Designing a minibinder against a tail terminator

The site on this tail terminator from Bifidobacterium is made largely of loops, with short strands and both ends of the target sequence lying within it. It mixes exposed backbone, hydrophobic side chains and charges of both signs. A binder has to cover the greasy parts while giving polar groups new partners for the water they lose.

The target sequence is: MALTLKGSWPAPLPIVIRWLADHDMKVLTEVPENLSDSLPVVVVSLAPGGSLDVGTYTSAPSLDVDVFAADHDSLDDLTCRLTAALSTLQGAGNQYGYVDSSTLTSFSEIADDDPTVLRCTATVTLSLRPQNINI

The starting design, an 81-residue minibinder, is: PEVELSEKLVKKVRKFAKKHGLNVSAGLVENKKDPDEGVVRFDFMEDGKSEYVLFDPEKKEIPEYHGPKELLEELKPVLLN

Predicted starting complex, target first:
């Protein structure tokens, strides 16, 4: 039987959200109104700008990762756990799609509007595997 | 874009994968510089290991391969003949 293929790439946000949730992290896609009641939390969103594409046939979206915490111990704990979890997102995935590799930048601390909240940010770039069909 | 793989090609690839004890899946990868152009990605998998090949059925070419060199030499006639 002949096989018809349609091009599609999985959405990167659901992949990462589920991956981090499976690694016991509180993950949201936007900053909640009562942020101080939600700490510590990771917020993941699509990064502006283009992907770093090293091949003609790749999809390499970038995501912004923000970590919010009430103190440096919590901030350091969550960023270390986040780094470890994303370091294993290579040749792996979940029900939302698979990732050939991931690359995380160093975290940079940035000021939050609420001075009682610590915040740092990094960017993760994924190399996605296309949607596929077992044959 | 869409690409149709002939029954003959699908059977040959499936037979190759079975010979090597691999599962195989196929997907379409679009050319980022020309979205109307695409190539087929075959993933050959065994217990979490995955090797892949990109195959252009129109040009009869293999633009990219990630796997053992010896396996590629056996795969070439499957895809290109």
């Amino acid at each position: 039987m002949a096989l018809t293929l349609k091009g599609s790439w999985p959405a990167p946000l659901p992949i990462v959200i589920r991956w981090l949730a499976d690694h016991d992290m509180k993950v949201l896609t936007e900053v909640p109104e009562n942020l101080s009641d939600s700490l510590p939390v990771v917020v993941v969103s699509l990064a502006p700008g283009g992907s770093l594409d090293v091949g003609t046939y790749t999809s390499a979206p970038s995501l912004d990762v923000d970590v919010f915490a009430a103190d440096h111990d919590s901030l350091d704990d969550l960023t270390c756990r986040l780094t470890a979890a994303l370091s294993t997102l290579q040749g792996a995935g979940n029900q939302y799609g698979y990732v050939d590799s991931s690359t995380l930048t160093s975290f940079s601390e940035i000021a939050d509007d609420d001075p009682t909240v610590l915040r740092c940010t990094a960017t993760v770039t994924l190399s996605l595997r296309p949607q596929n069909i077992n044959i | 874009p869409e690409v149709e793989l002939s029954e003959k090609l699908v059977k040959k690839v499936r037979k190759f994968a079975k010979k090597h004890g691999l599962n195989v899946s196929a997907g379409l990868v679009e050319n980022k510089k020309d979205p109307d152009e695409g190539v087929v990605r075959f993933d050959f998998m065994e217990d979490g290991k995955s090797e892949y090949v990109l195959f252009d059925p129109e040009k009869k070419e293999i633009p990219e391969y990630h796997g053992p060199k010896e396996l590629l030499e056996e795969l070439k006639p499957v895809l290109l003949n």

All structures here, and every gain, loss or lack of effect, are computed estimates rather than measurements. Each trial mutates the incumbent, the best design so far, and is compared with it. Mutations always refer to the binder.

Trial 1 makes L28E, E37Q and R41K, and the modelled interface deteriorates. Binder L28, on strand 2, lies against target L5, K6 and G7, while R41, on strand 3, forms a salt bridge with target D100. Loop residue E37 only grazes target Y57. The variant cannot be placed reliably on the target, so its new contacts are unknown, but putting a carboxylate beside a leucine is a plausible cost.

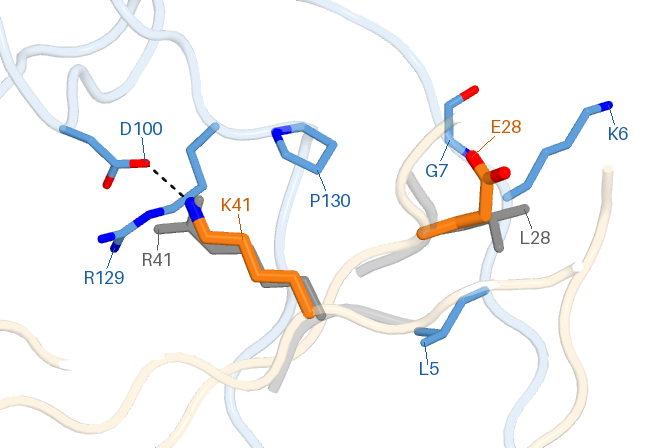
L28E and R41K are shown with target L5, K6, G7, D100, R129 and P130, with old side chains gray, new ones orange and target residues blue. Dashes in these pictures mark polar contacts in a single prediction; the text follows the consensus of the predictions, so the two can differ.

With E4L, F42L and D43N, trial 2 is predicted to bind worse. In the incumbent, E4 on strand 1 touches target A2, and on strand 3 F42 covers target I135 while D43 pairs with target R129. No dependable model of the new complex emerges. Asparagine lacks the charge for that salt bridge and leucine offers less surface than phenylalanine, so either could contribute.

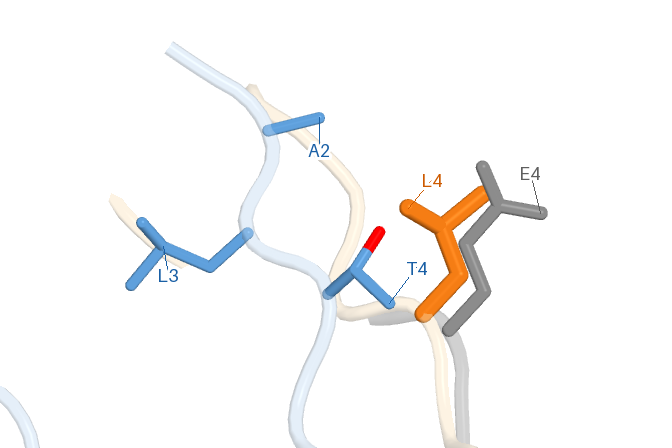
E4L is shown with target A2, L3 and T4.

Trial 3 combines R14E and Y52W and is computed to be unfavorable. Binder R14, on helix 1, donates a hydrogen bond to the backbone of target I135, whereas Y52, on strand 4, has no lasting contact. Glutamate cannot donate that bond, though with the variant's position uncertain the cause stays open.

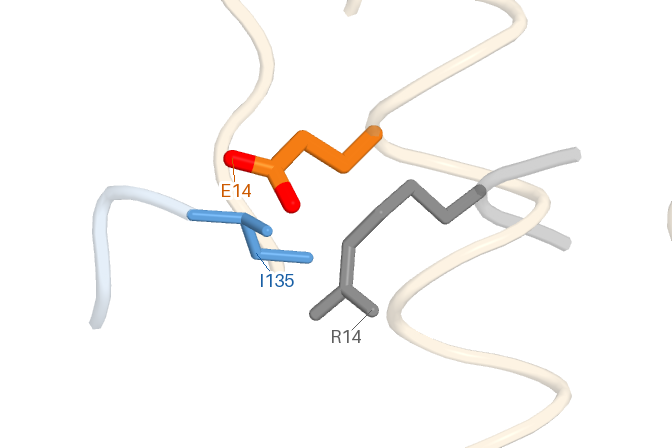
R14E is shown with target I135.

In trial 4, P1N and V13A make the modelled interface deteriorate. The binder's N-terminal P1 brushes target L5, K6 and G7, and V13 on helix 1 scarcely reaches target I135. These faint contacts do not explain the loss, and the variant has no trustworthy bound structure.

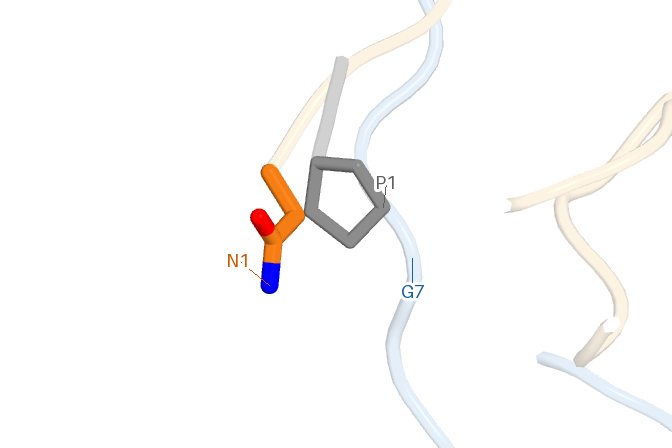
P1N is shown near target G7, with the variant overlaid on the earlier design's pose.

Trial 5 pairs P1E with E30L and is predicted to bind worse. Both positions are peripheral, with binder E30 on strand 2 only skimming target G7, T56 and Y57. The new arrangement is unresolved, and the old contacts offer no clear reason.

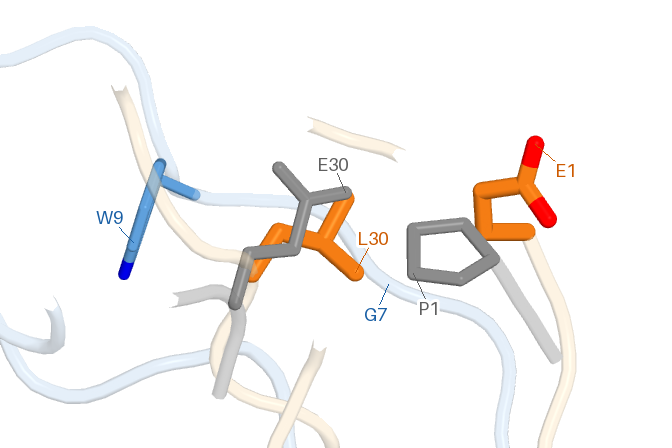
P1E and E30L are shown with target G7 and W9.

Trial 6 introduces E7K, H20N and L28I, and the modelled interface deteriorates sharply. On helix 1, binder E7 rests on target M1 and hydrogen-bonds to its backbone, while H20 makes no stable contact. Lysine cannot accept a hydrogen bond as glutamate does, and beta-branched isoleucine may fit less well over target L5 and G7. Without a reliable pose, both ideas remain conjecture.

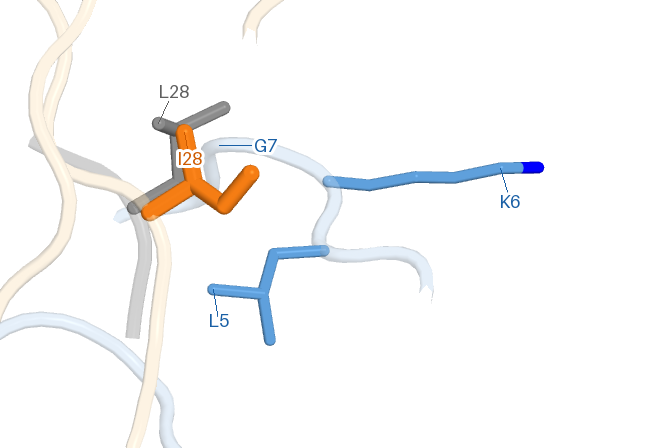
L28I is shown with target L5, K6 and G7, with the variant overlaid on the earlier design's pose.

V3T, V40G and R41E, in trial 7, are computed to be strongly unfavorable. Binder V3 on strand 1 pairs its backbone with target L5, and V40 on strand 3 packs against that same leucine. The variant finds no convincing placement. Glycine removes a packing side chain and may weaken the sheet, while glutamate at 41 would face target D100 with a like charge.

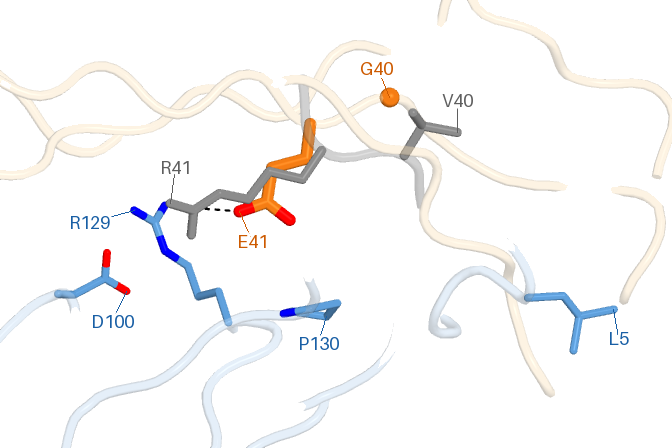
R41E and V40G are shown with target L5, D100, R129 and P130.

Trial 8 makes P1M, R14K and K32P, and the design is predicted to bind much worse. Of these binder residues, K32 is the most engaged: from its loop it forms a salt bridge with target D53 and hydrogen bonds with the backbone of target T56 and T58. Proline has neither a charge nor a backbone NH and could distort the loop. The new contacts are undetermined, however, and the other mutations may share the blame.

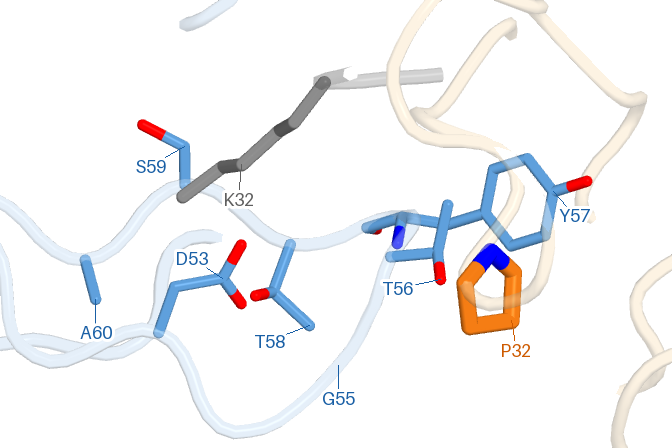
K32P is shown with target D53 and G55 through A60, with the variant overlaid on the earlier design's pose.

With E2W and V24F in trial 9, the modelled interface deteriorates greatly. Binder E2, in the N-terminal loop, lies against target T4 and forms a salt bridge with target K6. On strand 2, V24 holds target I135 through both backbone and side chain. Large rings might crowd these close approaches, although the variant is too uncertainly placed to tell.

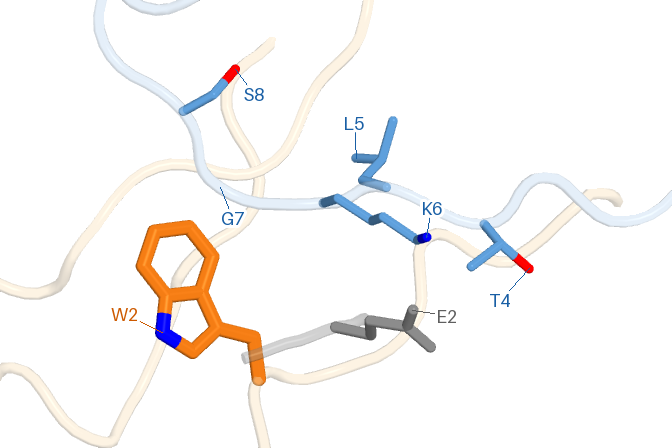
E2W is shown with target T4 through S8, with the variant overlaid on the earlier design's pose.

Trial 10, comprising N31H, K32E and V39L, is computed to be unfavorable. Binder N31 in the loop and V39 on strand 3 both touch target Y57, so larger replacements could disturb the fit around its ring. K32E would also turn attraction to target D53 into repulsion. No firm pose supports either reading, and the starting design remains the incumbent.

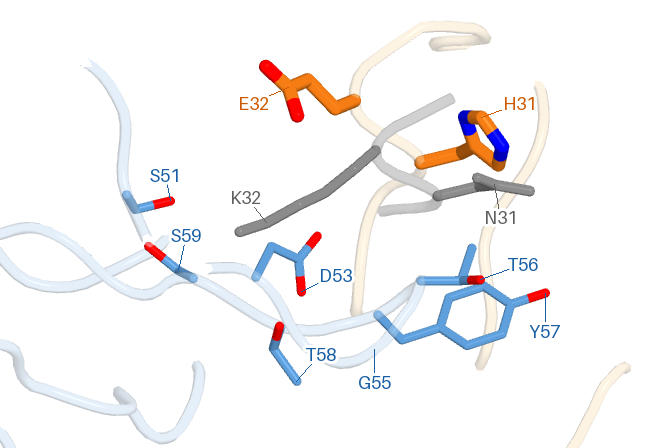
K32E and N31H are shown with target S51, D53 and G55 through S59, with the variant overlaid on the earlier design's pose.

Trial 11 makes R14E, L28Y and Y52W, and the modelled interface improves. Binder Y28 lies over target L5 and G7, E14 packs against target I135 in place of the old hydrogen bond, and W52 just reaches target D100. Elsewhere, binder V3 gains packing with target L5 and binder K32 a hydrogen bond to the backbone of target G55. Binder E2 loses its salt bridge, and binder P63 its contact with target Y57.

Trial 3 lacked only L28Y, so the tyrosine is what turns that combination from a loss into a gain. A flat ring probably suits the exposed backbone around a glycine. All three mutations carry forward.

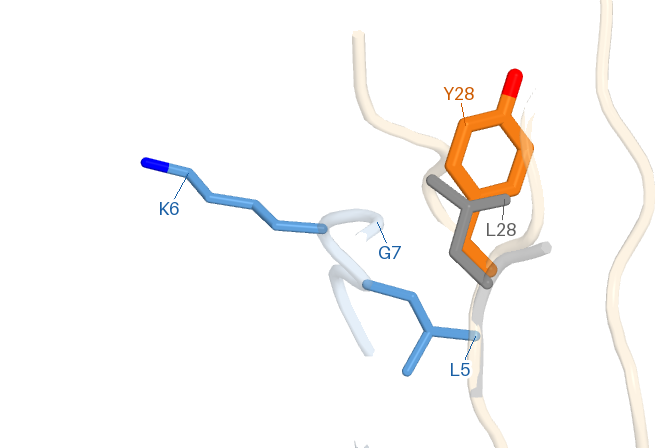
L28Y is shown with target L5, K6 and G7.

Carrying E7D and Y28R, trial 12 is predicted to bind far worse. Arginine replaces the ring over target L5 and G7 with a flexible, charged chain, and the shorter aspartate may not reach the backbone of target M1. The variant's binding geometry is unclear, so these are inferences from the incumbent.

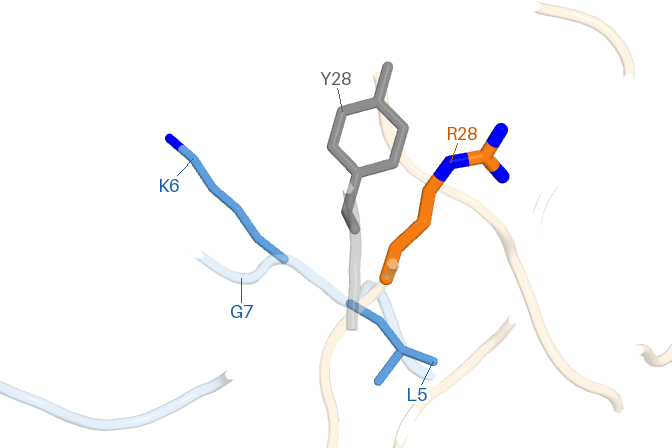
Y28R is shown with target L5, K6 and G7.

Trial 13 combines P1N, K12R and V13A and is computed to be favorable. Where proline only brushed the target, binder N1 makes a backbone-to-backbone hydrogen bond with target G7, perhaps because the terminus is freer. On helix 1, positions 12 and 13 have no persistent contact before or after, and binder A26 loses its packing against target I135. P1N and V13A were unfavorable in trial 4, so their effect seems to depend on the trial 11 mutations, or K12R supplies the difference. This variant becomes the incumbent.

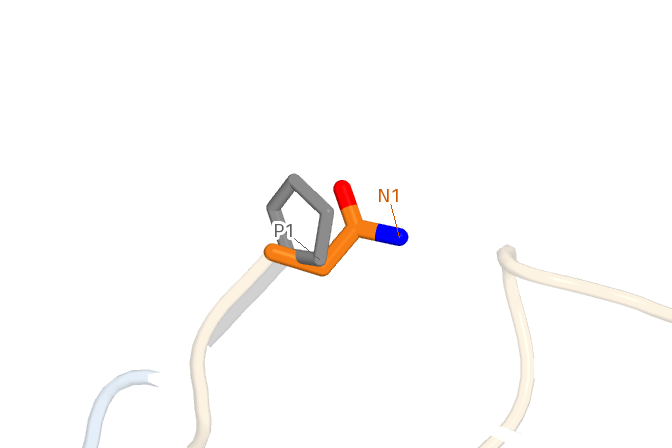
P1N is shown with no target residue close enough to be drawn.

In trial 14, E4I, E30A and W52Y make the modelled interface deteriorate severely. Binder E4 touches target A2, E30 skims target T56 and Y57, and W52 grazes target D100. Such light contacts do not account for so large a loss, and the variant yields no credible pose.

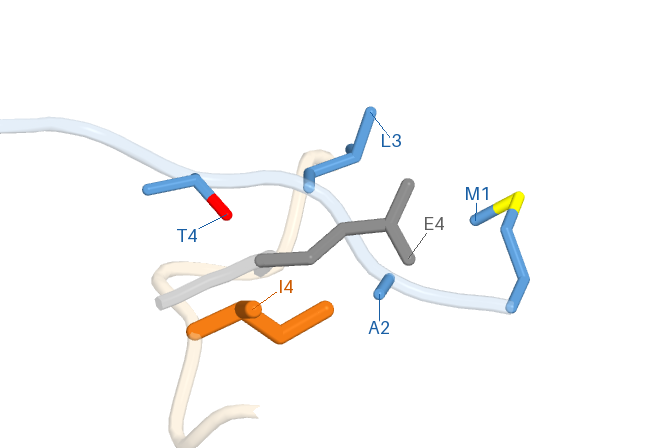
E4I is shown with target M1, A2, L3 and T4.

Trial 15 introduces E2Y, G27W and D43W, which are computed to be highly unfavorable. Binder E2 lies against target T4 and K6, and G27 on strand 2 sits near target L5, Q131 and N132, where tryptophan may have no room. D43W gives up the charge that pairs with target R129. Crowding and a lost salt bridge are likely costs, though the new contacts cannot be established.

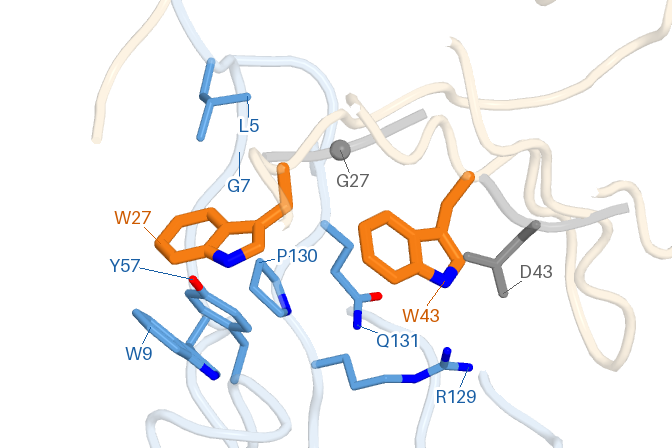
G27W and D43W are shown with target L5, G7, W9, Y57, R129, P130 and Q131.

With Y28F and E46K, trial 16 is predicted to bind better. Binder F28 still covers target L5 and G7, suggesting that the hydroxyl is dispensable. Position 46, on strand 3, has no stable contact in either form. Nearby, however, binder M45 now packs against target Y98, the backbone of binder S50 hydrogen-bonds to that tyrosine, and binder K49 bonds to the backbone of target G91. Close approaches of like charges also disappear, between binder R41 and target R129 and between binder D43 and target D100. Neither mutation can be credited alone, and both are kept.

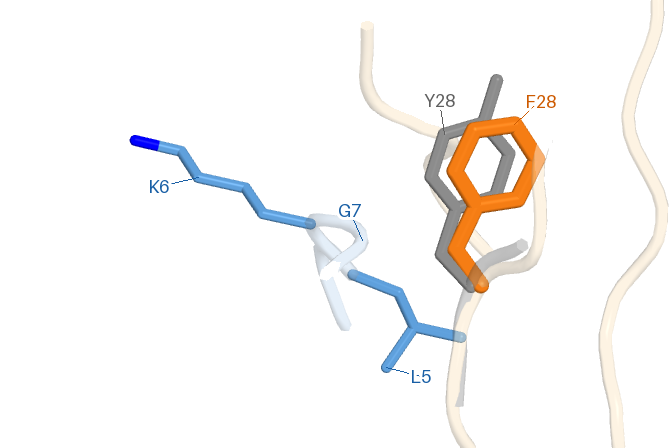
Y28F is shown with target L5, K6 and G7.

The trial 16 design is the best overall and is predicted to bind far better than the start. It carries P1N, K12R, V13A, R14E, L28F, E46K and Y52W.

Its sequence is: NEVELSEKLVKRAEKFAKKHGLNVSAGFVENKKDPDEGVVRFDFMKDGKSEWVLFDPEKKEIPEYHGPKELLEELKPVLLN

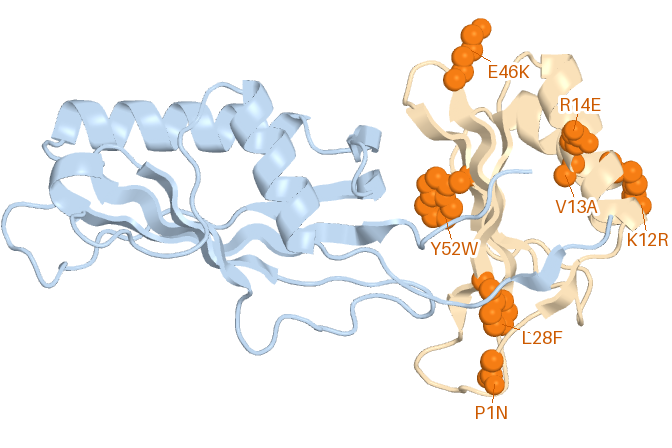
The final complex is shown with the target pale blue, the binder pale orange and side chains that differ from the start as orange spheres.

The predictions favor a binder that pairs backbone with both ends of the target sequence: binder V3 and L5 with target L5 and L3, and binder V24 and A26 with target I135 and I133. The clearest side-chain preference is an aromatic ring at binder position 28, over target L5 and G7. Around it, the favored designs keep hydrophobic residues in place, with binder V40 against target L5, binder V29, V39 and L54 around target Y57, and binder V24 and F42 against target I135.

At the polar contacts, the predictions favor a positive side chain at binder 41 for target D100 and a negative one at 43 for target R129, with binder E7 and K32 bonding to target backbone. In the final model, binder W52 also hydrogen-bonds to target D100. The changes to avoid appear to be a charge at 28, charge reversal at 7, 32 or 41, proline at 32, glycine at 40, and bulky rings at 2, 24, 27 or 43. Each was tried only alongside other mutations, so its individual cost remains uncertain.